The target is a bacterial YdhG-like domain-containing protein.

Target sequence: MAAKRAAKSTRDGSAEVTALLEERAHPLRKDIDQVRKIILGIDPSISEAVKWNTASFRTTEFFAAVHLRSEDHVQLVFHTGAKVKQSAQHGVELDDPDGLCRWLAKDRCLVTLAAVTRQRKALESLVRQWIRQLE

Starting minibinder sequence: QSREDFERFRRLRRQAKRLMDQYEDPLEALLNPEFRRLFEQAANLLKKLDPEQYEEVMAFYDSFGEAGEIALQQAMDRMEYFEERFGRQ

The predicted pose of the binder on its target:
């Protein structure tokens, strides 16, 4: 019973993301690393890789990217990927009681995390809601 | 004919991508008038070939002021996805 585990190892881009962040020397590096741990811990289907010259997160397709030009607060762009999907056409709806999302389009929002530790639960909720709608 | 428009779109998109990839920061490509010309010409052809995809590409491009370096790359990725899908028809 030899499982095809090579596909999982090729999807794990954590070493490359770490190297990119080390080279970038981002002032919010500690908070970005905390966000990575939070998002990766939400569900086993989530992995990270370098995409769009930044730390990006995916399930089947990429759904979020760290906006590294934000140096005051950690920001993420949530999106539905490059392929045309029902989520791109109908948009995504989020219950966002803490007001973390600023919508750029109906399937794209900018999530700002001013205090990552305090906002862990809110971030987890937003990610769960988002990835559930990508299918 | 739409096949001829597609082949022109494909060439223009590829040229724009190669030019953008010469920059470490993709936003610097927007300062290059040749990149802007290639992108606009590809987008105009996309508008003829698939207006819905054109709107989605331009939505990435129009969100440019915030996370613009990500948005530009996603706009290019959306054009590439259209190219792959059209080529399979």
């Amino acid at each position: 019973m030899a499982a095809k585990r090579a596909a999982k190892s090729t999807r794990d881009g954590s070493a490359e993301v770490t190297a990119l962040l080390e080279e970038r020397a981002h002032p919010l590096r500690k908070d970005i690393d905390q966000v990575r741990k939070i998002i990766l811990g939400i569900d086993p289907s989530i992995s990270e890789a370098v995409k769009w010259n930044t730390a990006s997160f995916r399930t089947t397709e990429f759904f979020a990217a760290v906006h590294l030009r934000s140096e005051d607060h950690v920001q993420l762009v949530f999106h539905t990927g490059a392929k045309v999907k029902q989520s791109a056409q109908h948009g995504v709806e989020l219950d966002d009681p803490d007001g973390l999302c600023r919508w750029l389009a109906k399937d794209r929002c900018l999530v700002t995390l001013a205090a990552v530790t305090r906002q862990r639960k809110a971030l987890e909720s937003l990610v769960r809601q988002w990835i559930r709608q990508l299918e | 004919q739409s096949r001829e428009d597609f082949e022109r779109f494909r060439r223009l998109r590829r040229q724009a991508k190669r030019l953008m990839d010469q920059y470490e920061d993709p936003l610097e490509a927007l300062l290059n008038p040749e990149f802007r010309r290639l992108f606009e010409q590809a987008a105009n052809l996309l508008k003829k070939l698939d207006p819905e995809q054109y709107e989605e590409v331009m939505a990435f491009y129009d969100s440019f002021g915030e996370a613009g370096e990500i948005a530009l790359q996603q706009a290019m990725d959306r054009m590439e996805y259209f190219e792959e899908r059209f080529g399979r028809q």

All structures and binding outcomes described here are computed predictions, not measurements.

The first mutant carries Phe60→Pro in binder helix 4, where the phenylalanine rests against target Arg108. It ranks better than the starting design and becomes the reference, the design on which further mutants are built and judged. Proline keeps the Arg108 contact, while binder Glu56 gains packing with target Val84 and Gln89, and binder Ile70 with target Val77. Binder Arg78 loses its hydrogen bond to the target Ala82 backbone. Removing the bulky ring may let neighbouring residues settle closer to the target.

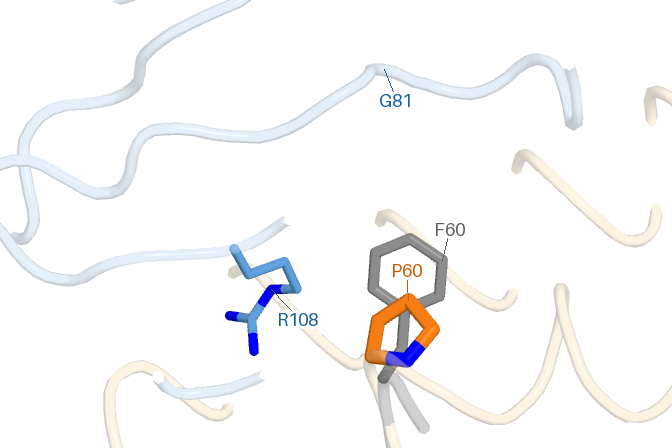
Phe60→Pro near target Gly81 and Arg108, with the old side chain in gray, the new one in orange and target residues in blue. Here and below, any dashes link polar atoms that lie close in one sampled model; some don't hold up in repeat predictions, and the text doesn't count them.

Glu56→Val + Glu66→Asp alters a helix 4 residue lying against target Val84 and Gln89, and a loop residue salt-bridged to target Arg102. The pair ranks better, and both mutations enter the reference. Val56 extends its packing to target Ala88 and Asp66 preserves the salt bridge, although binder Gln73 loses a hydrogen bond to target Asn53. Valine plausibly suits this largely nonpolar patch, but the mutant does not separate the two effects.

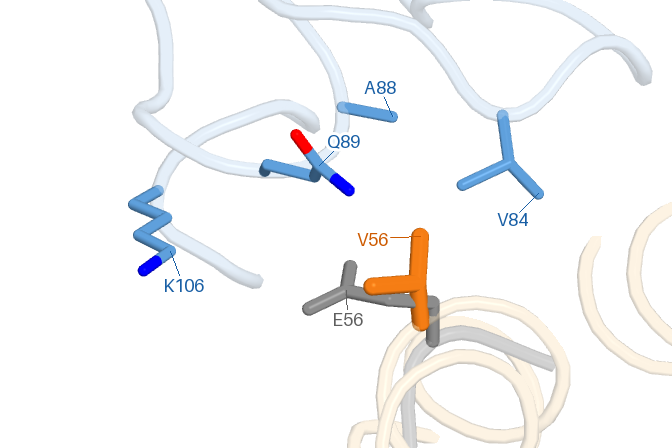
Glu56→Val with target Val84, Ala88, Gln89 and Lys106.

Val56→Glu returns glutamate to the position facing target Val84, Ala88 and Gln89, leaving binder Asp66 in place. This mutant ranks far worse. The Ala88 contact disappears, and elsewhere binder Glu24 comes close to the like-charged target Glu23. The reversal isolates a benefit of valine, probably because a carboxylate is costly to shield from water against nonpolar side chains.

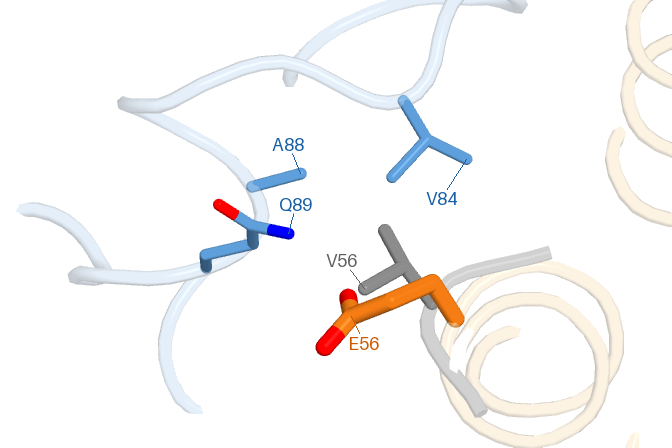
Val56→Glu with target Val84, Ala88 and Gln89.

In helix 5, Ile70→Tyr replaces a side chain packed against target Trp52 and Val77. The result ranks worse. Tyrosine retains those partners, reaches target Thr54 and His67, and hydrogen-bonds to the target Val66 backbone, but binder Gln73 loses its bond to the Trp52 backbone. The larger ring appears to gain its contacts at a neighbour's expense.

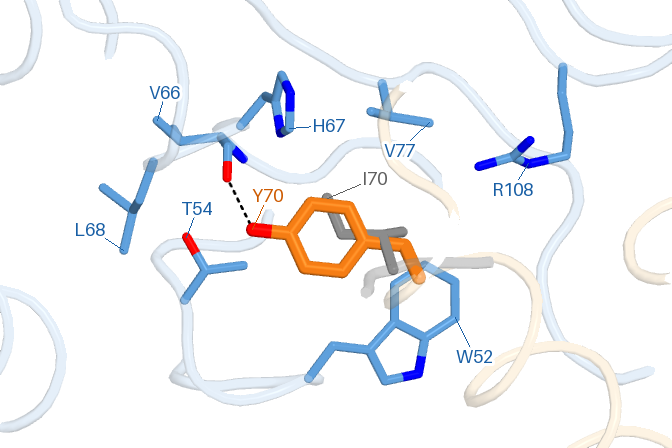
Ile70→Tyr among target residues including Trp52, Thr54, Val66, His67 and Val77.

Gln73→Glu changes that neighbour, which both leans on target Trp52 and hydrogen-bonds to its backbone. It ranks far worse than the reference. Glutamate keeps the packing but not the bond, and binder Ser63 picks up a contact with target Leu104. Because the two side chains are nearly identical in shape, the likely cause is the exchange of an amide, which can donate a hydrogen bond, for a charged group that cannot.

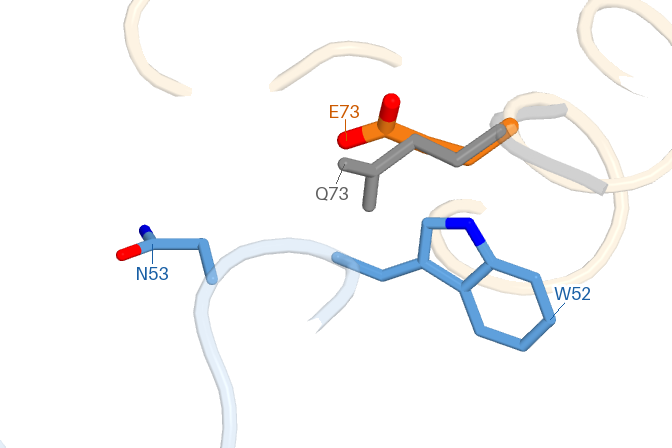
Gln73→Glu with target Trp52 and Asn53.

Further along helix 5, Tyr81→Glu replaces a ring lying on target Lys83 and Val84. The mutant ranks worse. Glutamate only grazes target Ala82 and Lys83, forming no salt bridge with the lysine. Among other shifts, binder Val56 parts from target Ala88 and binder Ile70 from target Val77. This site seems to reward a broad packing surface more than a complementary charge.

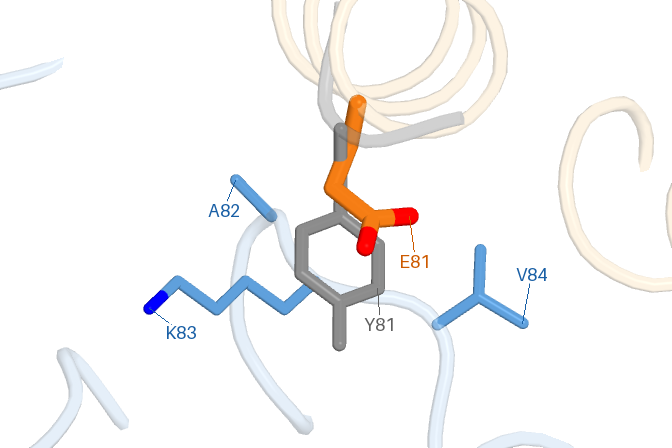
Tyr81→Glu with target Ala82, Lys83 and Val84.

Pro60→Ile + Ala71→Gly changes two residues near target Arg108, which the proline packs against and the alanine only brushes. This combination ranks far worse. The binder cannot be placed reliably on the target, so there are no new contacts to interpret. Glycine may loosen helix 5, or the branched isoleucine may fit poorly, but neither mutation can be singled out.

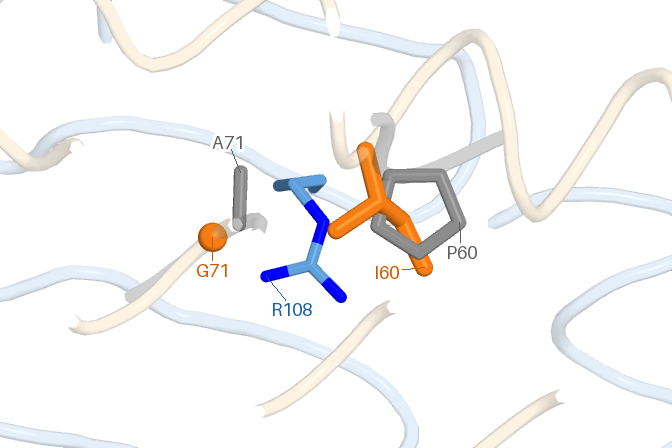
Pro60→Ile + Ala71→Gly with target Arg108.

Ala67→Leu + Glu69→Gln alters a loop alanine touching target His67 and a helix 5 glutamate that packs and forms a salt bridge with target Arg69. Together they rank worse. Leu67 spreads across target His67, Val77 and Leu104, while Gln69 leaves Arg69 for a hydrogen bond to the target Trp52 backbone. Binder Pro26 meets target Asn53, and binder Ile70 loses Val77. The missing charge pair, or crowding by leucine, may outweigh the added packing.

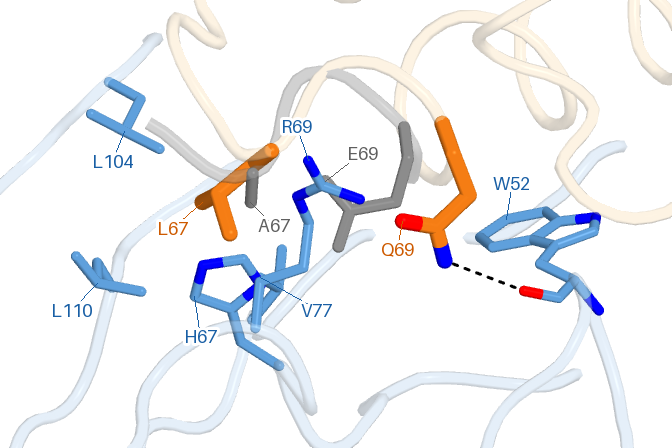
Ala67→Leu + Glu69→Gln with target Trp52, His67, Arg69, Val77, Leu104 and Leu110.

Asp77→Met replaces a helix 5 residue that forms a salt bridge with target Lys51 and both hydrogen-bonds to and packs against target Trp52. The mutant ranks far worse, and the prediction gives no dependable bound arrangement. Methionine can reproduce neither the charge nor the hydrogen bonding of a carboxylate, which suggests that these polar interactions help to position the helix.

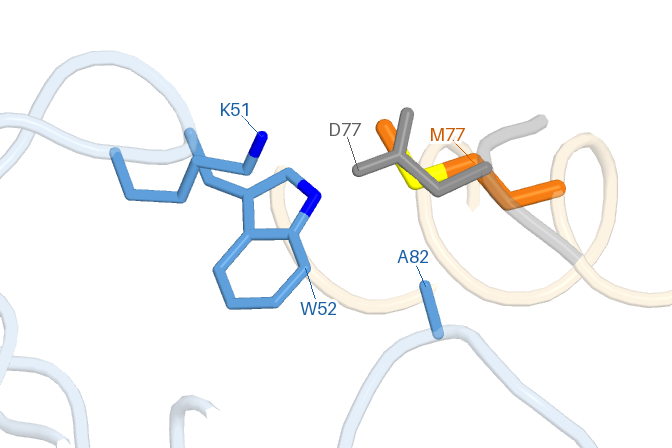
Asp77→Met with target Lys51, Trp52 and Ala82.

Pro60→Trp puts an indole in place of the proline resting on target Arg108. It ranks worse. Tryptophan contacts Arg108 and target Ala82, and binder Asp66, Ile70 and Gln74 also gain contacts, but binder Val56 loses target Val84, Ala88 and Gln89. As with the original phenylalanine, a large aromatic here seems to hold position 56 away from its patch.

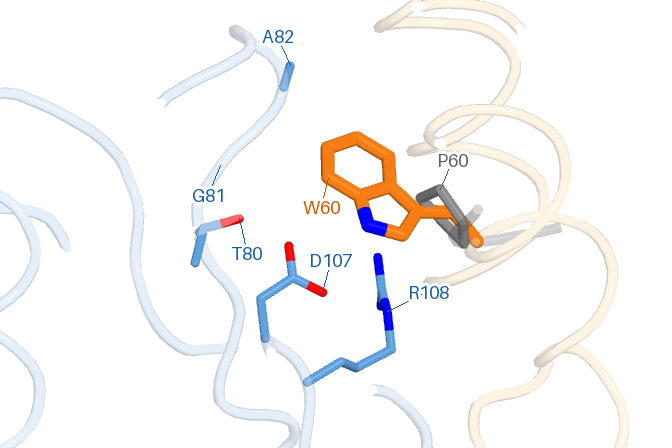
Pro60→Trp with target Thr80, Gly81, Ala82, Asp107 and Arg108.

Val57→Ala shortens a helix 4 side chain in marginal contact with target Val84. The ranking is essentially unchanged, and the reference keeps valine. Alanine has no consistent partner on the target. Binder Glu52 and Gln73 gain hydrogen bonds to target Gln89 and Asn53, respectively, while binder Val56 loses target Ala88. Position 57 appears to contribute little directly.

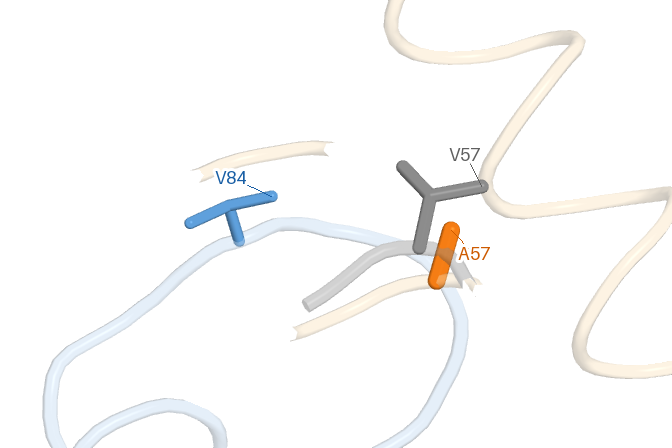
Val57→Ala with target Val84.

Glu69→Lys + Ile70→Ala changes the glutamate paired with target Arg69 and the isoleucine seated on target Trp52 and Val77. The double mutant ranks far worse, with no trustworthy placement on the target. Lysine would bring a positive charge toward the arginine, and alanine would leave nonpolar surface uncovered. Either effect, or both, could be responsible.

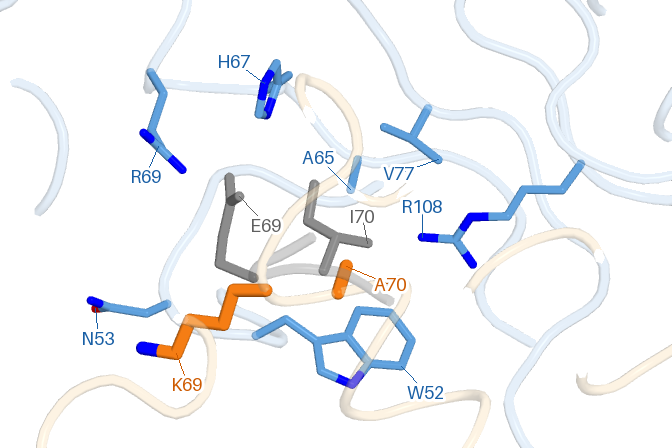
Glu69→Lys + Ile70→Ala among target residues including Trp52, His67, Arg69 and Val77.

Asp25→Tyr substitutes a binder loop residue that also forms a salt bridge with target Arg69. Against the reference, it ranks far worse. Tyrosine makes only glancing contact with target Arg24 and Asn53, and binder Pro26 now leans on Asn53. The salt bridge is gone, suggesting that this charge pair matters even though it comes from outside helices 4 and 5.

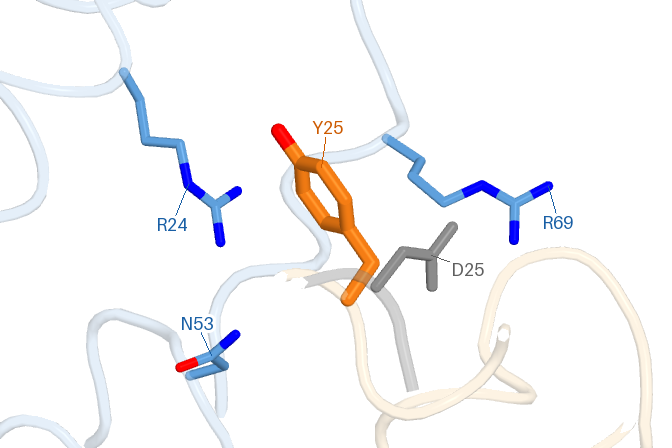
Asp25→Tyr with target Arg24, Asn53 and Arg69.

Val56→Ile + Asp77→Glu adds a carbon to each of two side chains, the valine on target Val84, Ala88 and Gln89 and the aspartate engaging target Lys51 and Trp52. This mutant ranks worse. Both new residues keep the earlier interactions, and Glu77 also reaches target Ala82, so the contacts do not explain the result.

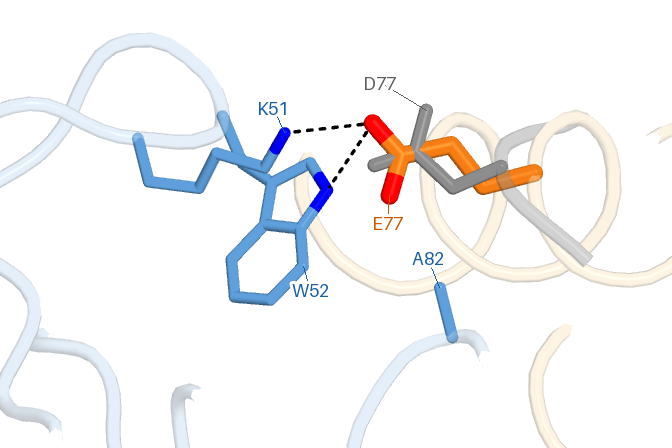
Asp77→Glu with target Lys51, Trp52 and Ala82.

Arg78→Val replaces a helix 5 arginine that hydrogen-bonds to target Thr80 and the Gly81 backbone, lies against target Ala82 and forms a salt bridge with target Asp107. The substitution ranks far worse. Valine retains only the Ala82 contact. Binder Gln74 gains a bond to target His79, but binder Val56 and Ile70 lose part of their packing. Arginine's reach and charged tip probably tie these target loops to the binder in a way that a short nonpolar group cannot.

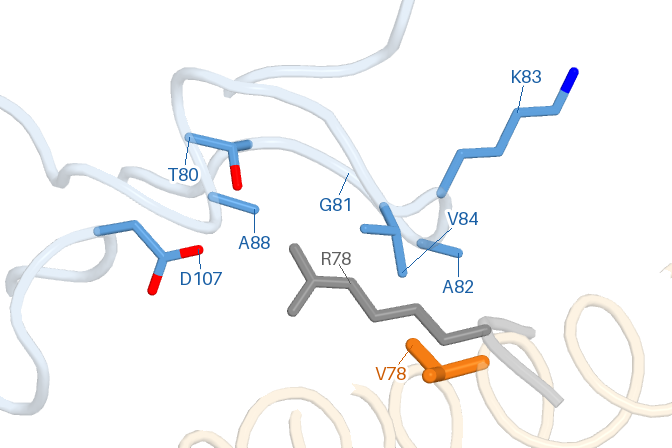
Arg78→Val among target residues including Thr80, Gly81, Ala82 and Asp107.

Ile70→Leu exchanges the residue on target Trp52 and Val77 for its isomer. The mutant ranks about level with the reference, and isoleucine stays. Leucine keeps both partners and adds target His67, while binder Val56 slips off target Ala88. Taken with the tyrosine mutant, this suggests that aliphatic character and moderate size matter more here than the branching pattern.

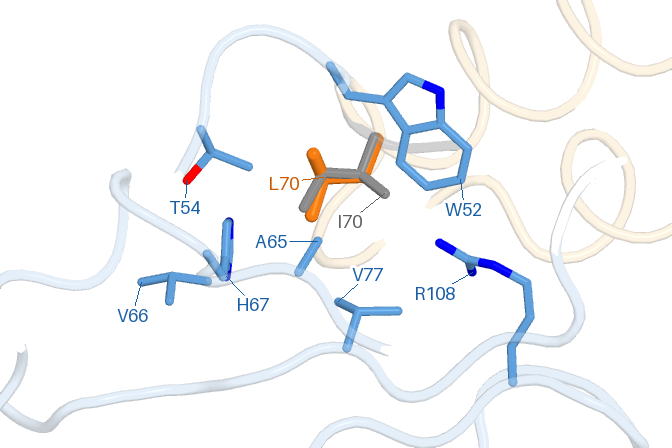
Ile70→Leu among target residues including Trp52, His67 and Val77.

Glu69→Leu places a nonpolar side chain where glutamate packs and pairs with target Arg69. It ranks far worse. Leucine leaves the arginine and only skims target Trp52, while binder Pro26 again meets target Asn53. With no second mutation involved, the result points to a preference for an acidic group at this position.

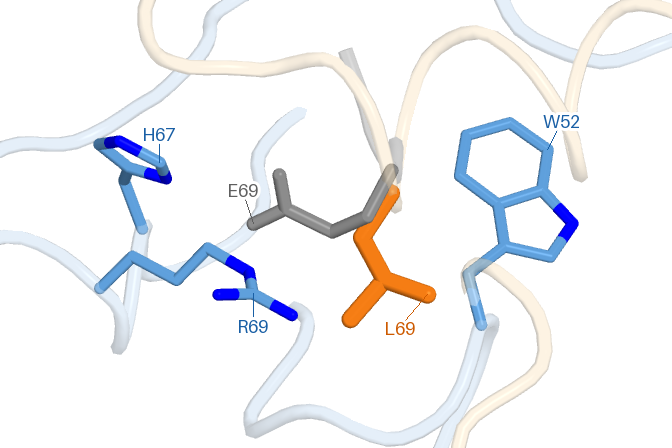
Glu69→Leu with target Trp52, His67 and Arg69.

Ala59→Ser adds a hydroxyl to a helix 4 residue that has no persistent contact with the target. This mutant ranks better and becomes the reference. Serine lightly touches target Ala105 and Asp107, and binder Ser63 gains a backbone hydrogen bond with target Arg108. The benefit may be indirect, arising from a small adjustment of the loop that follows helix 4.

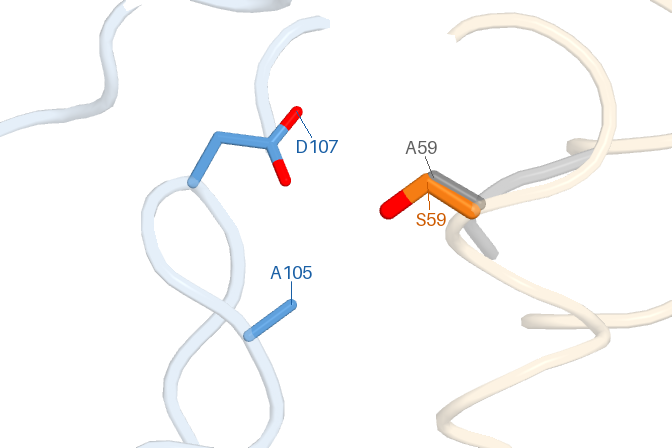
Ala59→Ser with target Ala105 and Asp107.

Glu69→Gln alters a glutamate that, in the updated reference, hydrogen-bonds to target His67 and lies against target Arg69. The mutant ranks far worse. Glutamine bonds to the target Trp52 backbone instead. Binder Pro60 and Ser63 lose their interactions with target Arg108, although binder Gln74 gains packing with target His79. Since glutamine closely matches glutamate in size, the negative charge is probably what holds this residue beside His67 and Arg69, in keeping with the other substitutions here.

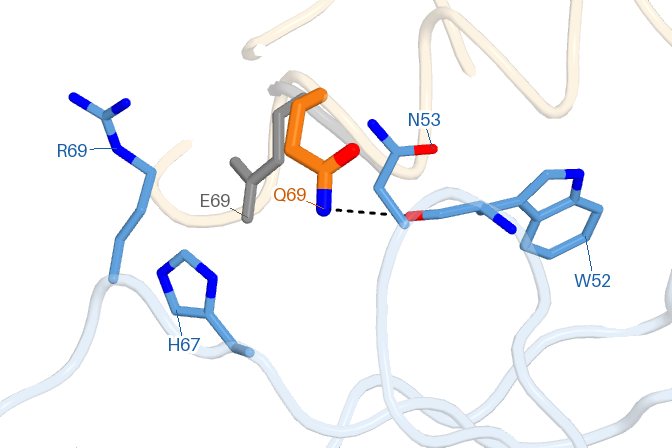
Glu69→Gln with target Trp52, Asn53, His67 and Arg69.

The best design overall carries Glu56→Val + Ala59→Ser + Phe60→Pro + Glu66→Asp. It ranks far better than the starting design, and its interface is predicted with confidence.

Final sequence: QSREDFERFRRLRRQAKRLMDQYEDPLEALLNPEFRRLFEQAANLLKKLDPEQYEVVMSPYDSFGDAGEIALQQAMDRMEYFEERFGRQ

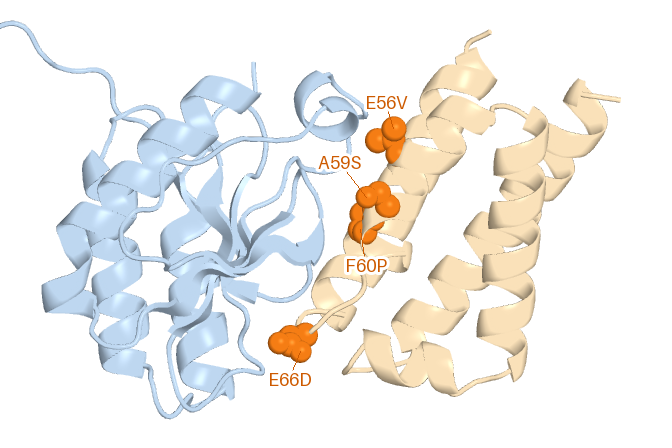
The whole final complex, with the target in pale blue, the binder in pale orange and side chains that differ from the start as orange spheres.

Against this target, the predictions favor a binder that surrounds a modest nonpolar contact with well-placed charges and hydrogen bonds, many of them from helix 5. Acidic residues suit the target's basic side chains: binder Asp25 and Glu69 at target Arg69, binder Asp77 at target Lys51, and binder Asp66 at target Arg102, although no mutant removes that last charge. Binder position 78 favors arginine, which spans target Thr80, Gly81 and Asp107, and binder position 73 favors a neutral amide able to bond to the target Trp52 backbone.

For packing, the predictions favor isoleucine or leucine at binder position 70 against target Trp52 and Val77, valine at 56 against target Val84 and Ala88, and tyrosine at 81 against target Lys83. They also prefer the compact proline at binder position 60, beside target Arg108, and serine at 59, while 57 tolerates alanine. They disfavor large aromatics at binder positions 60 and 70, glutamate at 56, 73 or 81, and loss of charge at 25, 69, 77 or 78. Extra contacts are not expected to strengthen binding when they displace these interactions.